Target, a BrnT family toxin from an unclassified *Thioalkalivibrio*: MELKMNDSTGERRSVLEIRDEDEGVWIRVIKRVHDYQIIVFDLNSQNEVGRVSRRRRKAAFDYARACVA

Starting binder, an 82-residue minibinder: MSRKDRIYDLLVDLYDAADERDVRRAVEYVDETYSLVEMGAFSKRVQSTILDLLEETRIQAGRDSERALELIAEVIRIVVLN

Folding the sequences together gives this model.
């Protein structure tokens, strides 16, 4: 079932969200049942440019941090 | 390891402690992070914002763990972007 809904009924909430206008990147870390998904969006091209999984939260946060470095 | 790197690592540990509802460890991590931020790594405005969020995190860690997690994620976002 699709878990995505409007703002009042909730999309999946990210546990960490970083929007870097200067680098032109938007990163969301989403908690799933057994892992974390990191979605990387290019603000300039308006395309998703990365989608990876990590089992551990620190690894997911580290990935997100590396994307804006 | 740079001071910013140490602050980031502590914030991730703080997140873990808050998520586990380990209030004592969360408070210890907040206090350690607070001290490092006070030593200087960010502009005055950014530092003030981080310290205010850490103070609120300290309060919420034992009262509202979901709110504490939101605050910690916000501090991580600020640290990563600055």
């Amino acid at each position: 079932m699709e878990l995505k809904m409007n703002d009042s009924t909730g999309e999946r909430r990210s546990v960490l969200e970083i929007r870097d206008e200067d680098e032109g990147v938007w990163i969301r870390v989403i908690k799933r049942v057994h892992d974390y998904q990191i979605i990387v969006f290019d603000l300039n091209s308006q395309n998703e440019v990365g989608r990876v999984s990590r089992r551990r939260r620190k690894a997911a946060f580290d990935y997100a941090r590396a994307c804006v470095a | 390891m740079s001071r910013k790197d140490r602050i980031y690592d502590l914030l991730v540990d703080l997140y873990d402690a808050a998520d586990e509802r380990d209030v004592r460890r969360a408070v210890e991590y907040v206090d350690e992070t607070y001290s490092l931020v006070e030593m200087g790594a960010f502009s005055k405005r950014v530092q003030s914002t981080i310290l205010d969020l850490l103070e609120e995190t300290r309060i919420q860690a034992g009262r509202d763990s979901e709110r504490a997690l939101e605050l910690i994620a916000e501090v991580i976002r600020i640290v990563v972007l600055n």

Every structure and every effect on binding described here was computed, not measured at the bench, so whether any of these designs really binds is unknown.

## Round 1: E70Q

The first substitution was E70Q, on helix 4 of the binder. Glu70 had no steady contact with the target in the starting design. The change kept the side chain at a similar size and polar, but removed its negative charge.

Carrying E70Q, the binder was predicted to attach to the target with about equal firmness, so the starting design remained the incumbent. Gln70 made no steady contact either. With nothing consistent to lose at this position, a neutral result is unsurprising.

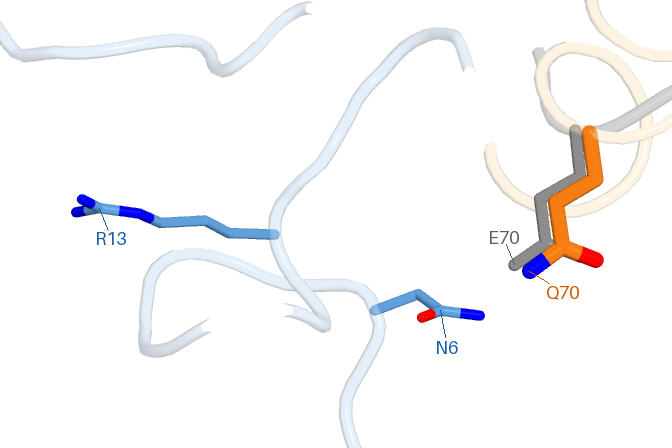
Close-up of E70Q, with the old side chain in gray, the new one in orange, and the target's Asn6 and Arg13 in blue. Throughout, dashed lines are the polar contacts of just the one model drawn; the text counts only contacts that most of the models share.

## Round 2: D9N

Asp9 sits on helix 1 of the binder, where it formed a salt bridge with the target's Lys58. D9N swapped the acid for its neutral amide, which is nearly the same size and still polar but cannot pair with lysine through charge.

After D9N, the predicted affinity for the target was about the same, and the incumbent stayed as it was. The salt bridge was gone, and Asn9 made only slight contact with Lys58. The likely reading is that this one charge pair contributed little by itself, perhaps because the rest of the interface held without it.

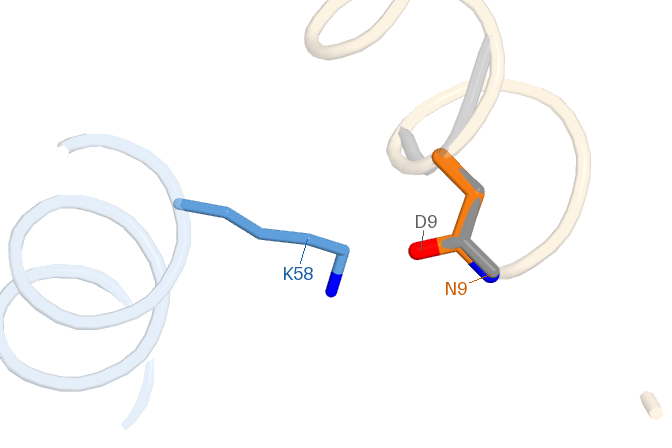
Close-up of D9N, with the target's Lys58.

## Round 3: Y8F

Tyr8, also on helix 1, was one of the busier residues in the binder. Its side chain hydrogen-bonded to the backbone of the target's Phe61 and Asp62 and to the Asp62 side chain, and it packed against Phe61 and Arg65. Y8F kept the aromatic ring and removed only the hydroxyl group.

Y8F was predicted to make binding weaker, and the incumbent kept its tyrosine. Phe8 still packed against Phe61, Asp62 and Arg65, but the hydrogen bonds were gone. Elsewhere, the binder's Asp9 now lay close to the target's Asp62, two like charges near each other, while the binder's Arg77 gained packing against the target's Glu17. A plausible cause is that the ring was left beside polar groups it could no longer satisfy.

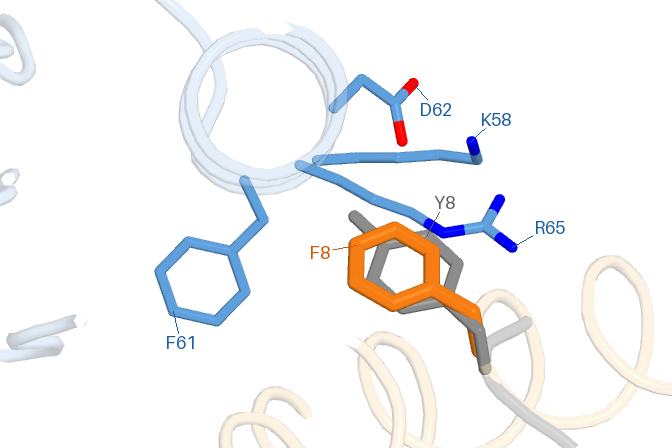
Close-up of Y8F, with the target's Lys58, Phe61, Asp62 and Arg65.

## Round 4: R77K

Arg77 lies on helix 4 of the binder and packed against the target's Ile18. R77K exchanged one long, positively charged side chain for another.

For the binder carrying R77K, association with the target was predicted to be on par with the incumbent, which was therefore left unchanged. Lys77 packed against the same Ile18. Both residues have a long aliphatic stretch and a positive charge, which probably explains why they were interchangeable here.

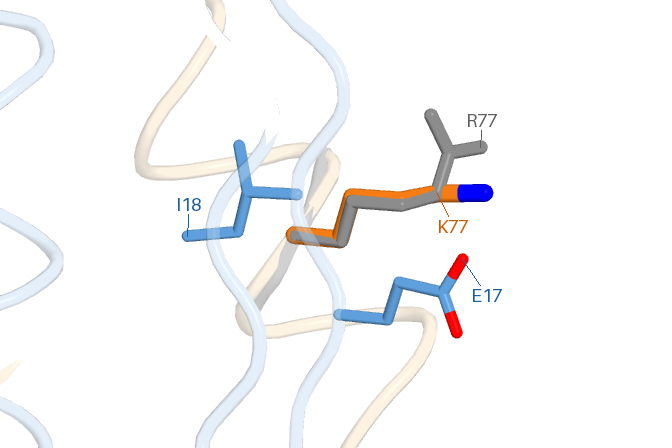
Close-up of R77K, with the target's Glu17 and Ile18.

## Round 5: Y8A

This round returned to Tyr8, with its hydrogen bonds to Phe61 and Asp62 and its packing on Phe61 and Arg65. Y8A was a much deeper cut than the earlier phenylalanine, removing the ring as well as the hydroxyl.

The thing to know about Y8A is that it was predicted to leave the strength of the interaction about the same, so Tyr8 stayed in the incumbent. The binding pose, however, did not stay put. In the shifted arrangement, Ala8 packed against the target's Arg57 and Phe61. The binder's Asp5 exchanged its salt bridge with Arg65 for one with Arg57, added a hydrogen bond from its own backbone to Arg57, and packed on Lys58. In return, Asp9 lost its salt bridge with Lys58 and Val12 lost its packing there.

The new contacts may have made up for the missing tyrosine. That would also fit the result for phenylalanine, which lost the hydrogen bonds without gaining this set of replacements. The comparison is a caution against judging a position by one substitution.

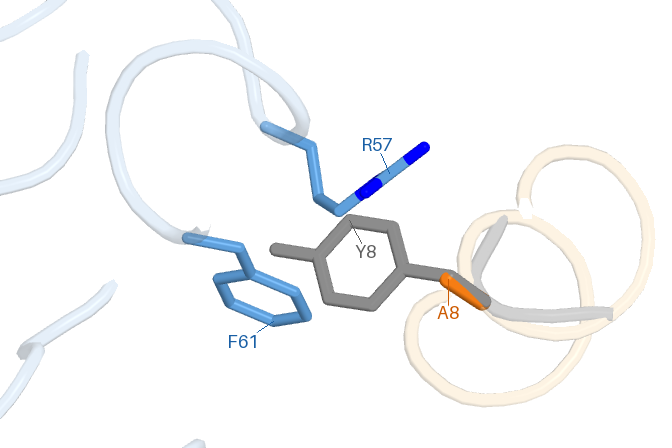
Close-up of Y8A, with the old binder laid onto the new pose and the target's Arg57 and Phe61 shown.

## Round 6: E70A

Glu70 came up again, still without a steady target contact. E70A removed most of the side chain along with its charge, a larger change than the glutamine tried before.

Carrying E70A, the binder was predicted to hold the target about as firmly as before, and the incumbent kept its glutamate. Ala70 had no steady contact with the target. Together with E70Q, this suggests that neither the charge nor the length of this side chain mattered much to the modelled interface.

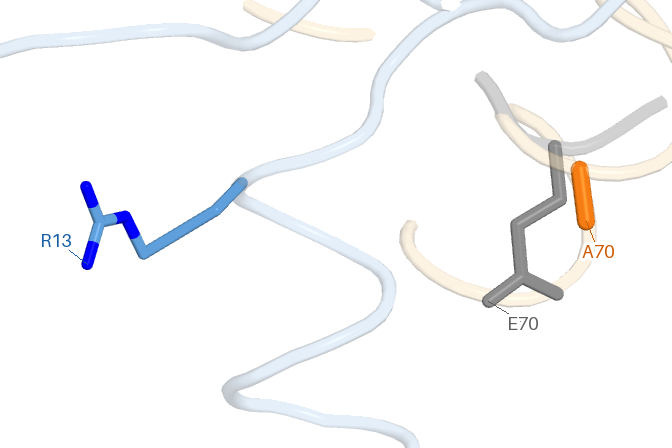
Close-up of E70A, with the target's Arg13.

## Round 7: E55R

Glu55 is on helix 3 of the binder and had no steady contact with the target. E55R reversed its charge, replacing an acid with a long, basic side chain.

After E55R, the predicted affinity for the target was higher, and the substitution was carried forward into a new incumbent. Arg55 did not touch the target steadily either, and no other contact changed in a way that would account for the gain. The contacts simply do not explain this result.

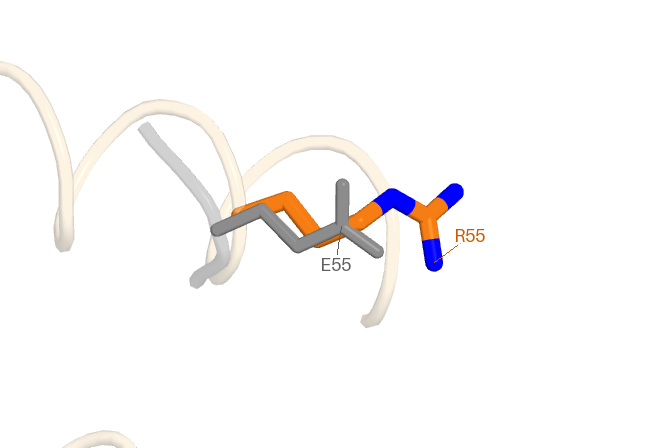
Close-up of E55R, where no target residue is close enough to be drawn.

## Round 8: Y15H

With Arg55 in place, attention moved to Tyr15 on helix 1 of the binder, which packed against the target's Arg57 and Phe61. Y15H substituted a smaller aromatic ring that is also more polar.

Y15H was predicted to make binding stronger. It joined E55R in the incumbent, which now carried both substitutions. His15 kept the packing on Arg57 and Phe61 and added a hydrogen bond to Arg57. Nearby, the binder's Val12 began to pack on Arg57 and its Asp19 gained a salt bridge with the target's Lys31, while Val80 on helix 4 lost its packing on the target's Val68. A likely reason is that histidine could stack like an aromatic residue and also offer Arg57 a polar partner.

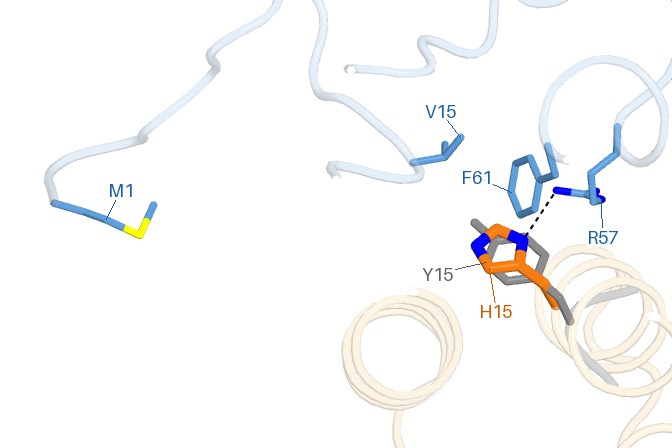
Close-up of Y15H, with the target's Met1, Val15, Arg57 and Phe61.

## Round 9: V46T

Val46, on helix 3 of the binder, made no steady contact with the target. V46T kept a side chain of similar size and shape but introduced a hydroxyl group.

For the binder carrying V46T, association with the target was predicted to be about level with the incumbent, which kept its valine. Thr46 made no steady contact. The one change elsewhere was that the binder's Val80 no longer packed on the target's Ile18, a loss with no visible cost. The near-identical size of the two side chains may be why so little happened.

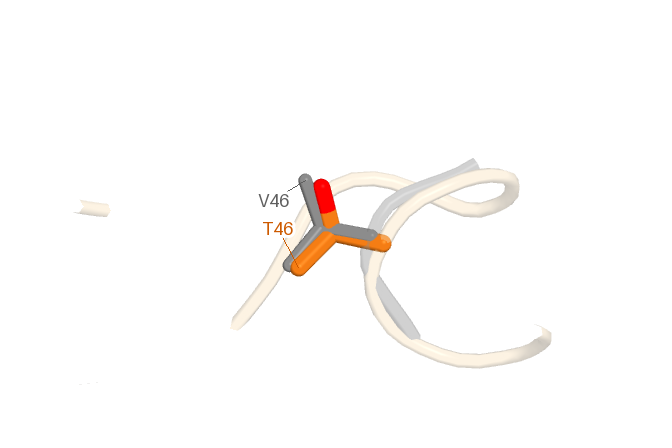
Close-up of V46T, where no target residue is close enough to be drawn.

## Round 10: I76L

Ile76, on helix 4 of the binder, packed against the target's Leu16 and Phe61. I76L kept the side chain greasy and the same size, changing only where it branches.

The thing to know about I76L is that it was predicted to leave the interaction with the target about as strong as before, so Ile76 remained in the incumbent. Leu76 packed against the same two residues. This greasy contact probably tolerated either shape.

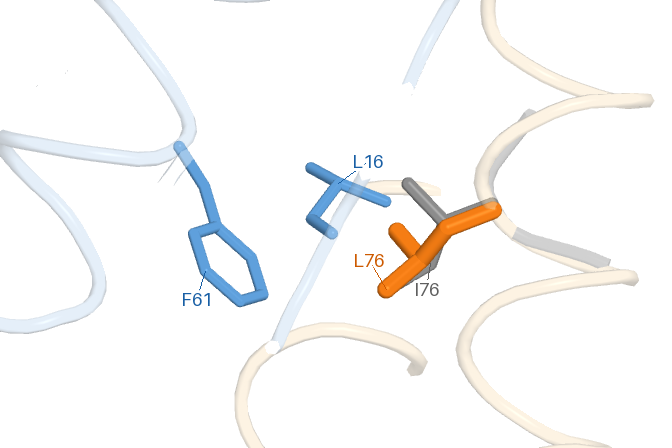
Close-up of I76L, with the target's Leu16 and Phe61.

## Round 11: H15P

His15 now hydrogen-bonded to the target's Arg57 and packed on Arg57 and Phe61. H15P put a proline in its place, in the middle of a run of helix 1 residues that faced the target.

Carrying H15P, the binder was predicted to attach far less firmly, and the incumbent kept its histidine. Pro15 packed only on Arg57. The damage spread to its neighbors: Asp9 lost its salt bridge with the target's Lys58, and Val12 and Asp16 both lost their packing on Arg57. Proline is well known for disrupting helices, which is the likely reason so many helix 1 contacts went together.

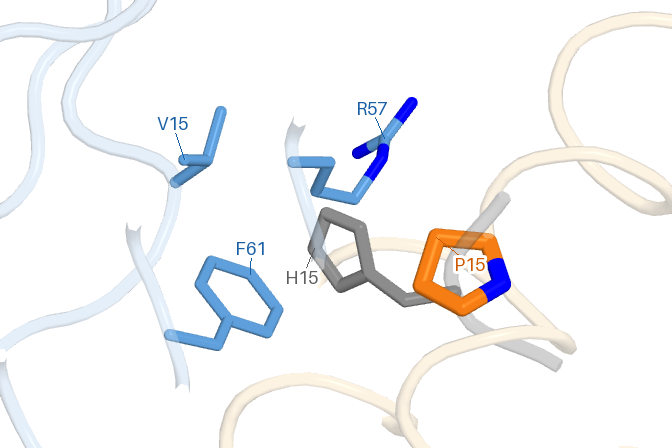
Close-up of H15P, with the target's Val15, Arg57 and Phe61.

## Round 12: I76T

Ile76, with its packing on the target's Leu16 and Phe61, was tried once more. I76T kept a branched side chain but made it smaller and more polar.

After I76T, the predicted affinity for the target was lower, and the isoleucine stayed. Thr76 still packed against Leu16 and Phe61. The binder's Tyr8 gained packing on the target's Lys58, but His15 lost its hydrogen bond to Arg57 and Asp16 lost its packing there. Since leucine had been tolerated, the likely problem was threonine's reduced greasy surface against Leu16 and Phe61.

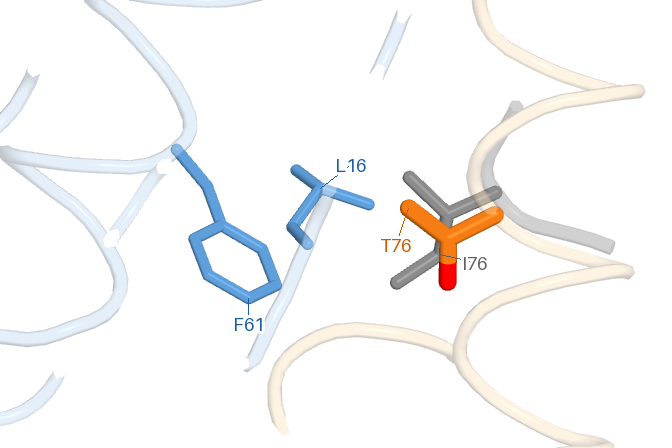
Close-up of I76T, with the target's Leu16 and Phe61.

## Round 13: D19W

Asp19, on helix 1 of the binder, formed salt bridges with the target's Lys31 and Arg57 and also packed on Arg57. D19W replaced this small acid with the largest aromatic side chain, which carries no charge.

D19W was predicted to make binding no different, to within a small margin, and the incumbent was unchanged. Both salt bridges disappeared, but Trp19 packed on the target's Val15, Lys31 and Arg57. The broad aromatic surface may have compensated for the lost charge pairs.

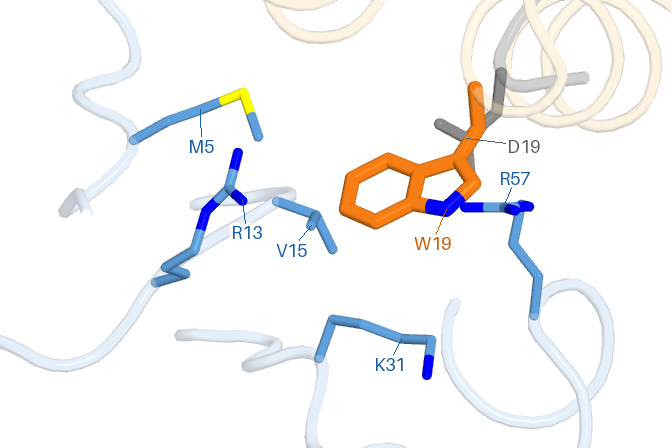
Close-up of D19W, with the target's Met5, Arg13, Val15, Lys31 and Arg57.

## Round 14: H15F

His15 was tested again, with its hydrogen bond to the target's Arg57 and its packing on Arg57 and Phe61. H15F retained an aromatic ring but gave up the polar character.

For the binder carrying H15F, association with the target was predicted to be disfavored relative to the incumbent, so His15 stayed. Phe15 still packed on Arg57 and Phe61, without the hydrogen bond. The binder's Val80 regained packing on the target's Val68, while Val12 lost its packing on Arg57 and Asp19 its salt bridge with Lys31. This suggests that a ring alone was not enough here and that polarity helped too.

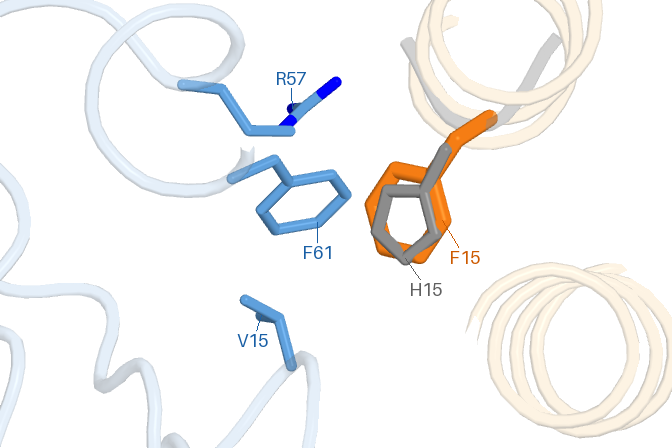
Close-up of H15F, with the target's Val15, Arg57 and Phe61.

## Round 15: R77K

R77K was tried a second time, now in a binder that carried E55R and Y15H. Arg77 still packed on the target's Ile18.

The thing to know about R77K is that, in this background too, it was predicted to leave the interaction about equally strong. The incumbent kept its arginine. Lys77 again packed on Ile18, which fits the earlier inference that a long, positively charged side chain of either kind serves at this position.

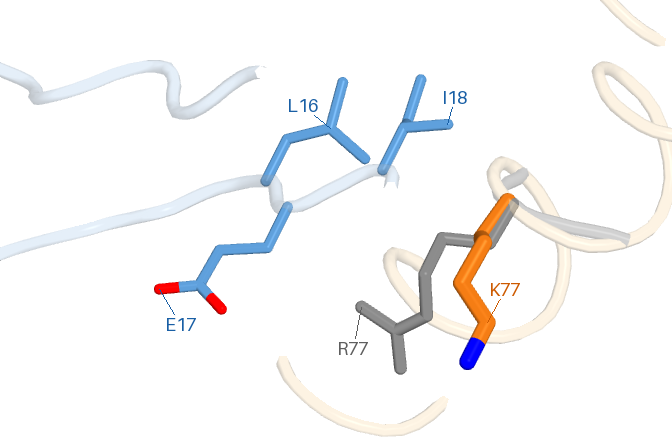
Close-up of R77K in the later background, with the target's Leu16, Glu17 and Ile18.

## Round 16: H15E

The last substitution put an acid at position 15. H15E replaced the histidine, with its hydrogen bond to the target's Arg57 and its packing on Arg57 and Phe61, with a flexible, negatively charged side chain. Judged by charge alone, an acid facing an arginine might look attractive.

Carrying H15E, the binder was predicted to attach far less firmly, and the incumbent stood. The model could not place this variant on the target with any confidence, so there are no new contacts to interpret. Glutamate does lack the aromatic ring that histidine had used against Arg57 and Phe61, which may be part of the reason.

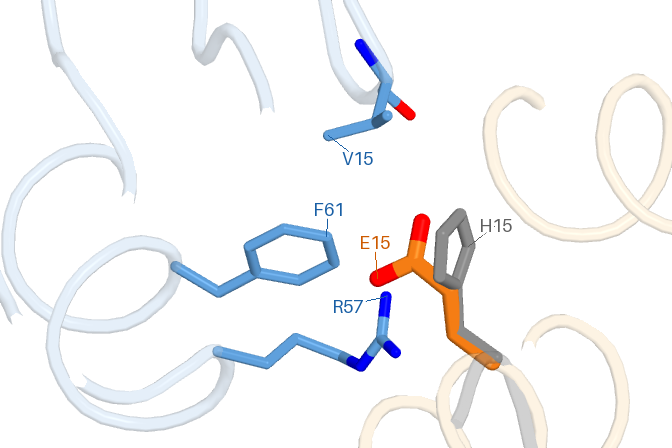
Close-up of H15E, with the variant laid onto the earlier design's pose and the target's Val15, Arg57 and Phe61 shown.

## The final design

The overall best was the starting binder with two substitutions, E55R and Y15H. Its predicted binding was far better than that of the start.

Final binder: MSRKDRIYDLLVDLHDAADERDVRRAVEYVDETYSLVEMGAFSKRVQSTILDLLRETRIQAGRDSERALELIAEVIRIVVLN

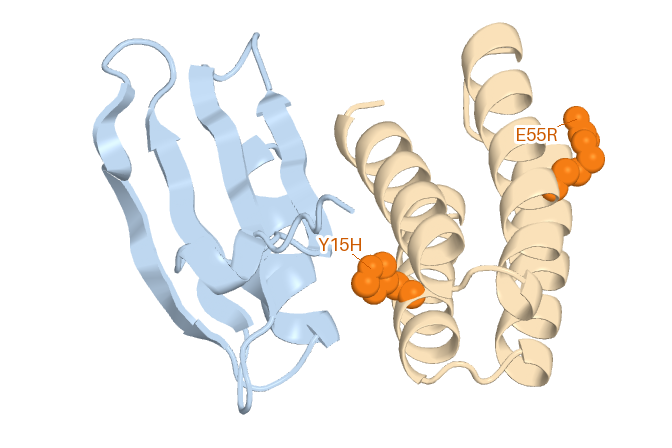
The whole final complex, with the target in pale blue, the binder in pale orange, and the side chains that differ from the start shown as orange spheres.

## What this target wants from a binder

The predictions favor a binder that lays two helices on the target. On helix 1, acids at positions 5, 9, 16 and 19 faced the target's basic Arg57, Lys58, Arg65 and Lys31. That match looks sensible, but no single charge should be assumed essential: D9N and D19W were both roughly neutral, and positions 5 and 16 were never tested.

Position 15 was the most sensitive one examined. The predictions favor histidine, an aromatic that is also polar, against Arg57 and Phe61. Tyrosine and phenylalanine were weaker, while proline and glutamate were far worse and are best avoided.

At position 8, tyrosine is a sound choice for its hydrogen bonds around Phe61 and Asp62. Phenylalanine is the one to avoid, although alanine held its own by way of a shifted pose.

On helix 4, position 76 wants a greasy side chain against Leu16 and Phe61. Isoleucine or leucine suited it, and threonine did not. Position 77 accepted arginine or lysine beside Ile18. Val80 and Leu81 added more greasy contact near Ile18, but were not varied.

Away from the steady contacts, positions 46 and 70 were forgiving. Arginine at position 55 was favored for reasons the contacts do not show, so it is worth keeping in this design but is not a rule to carry to others.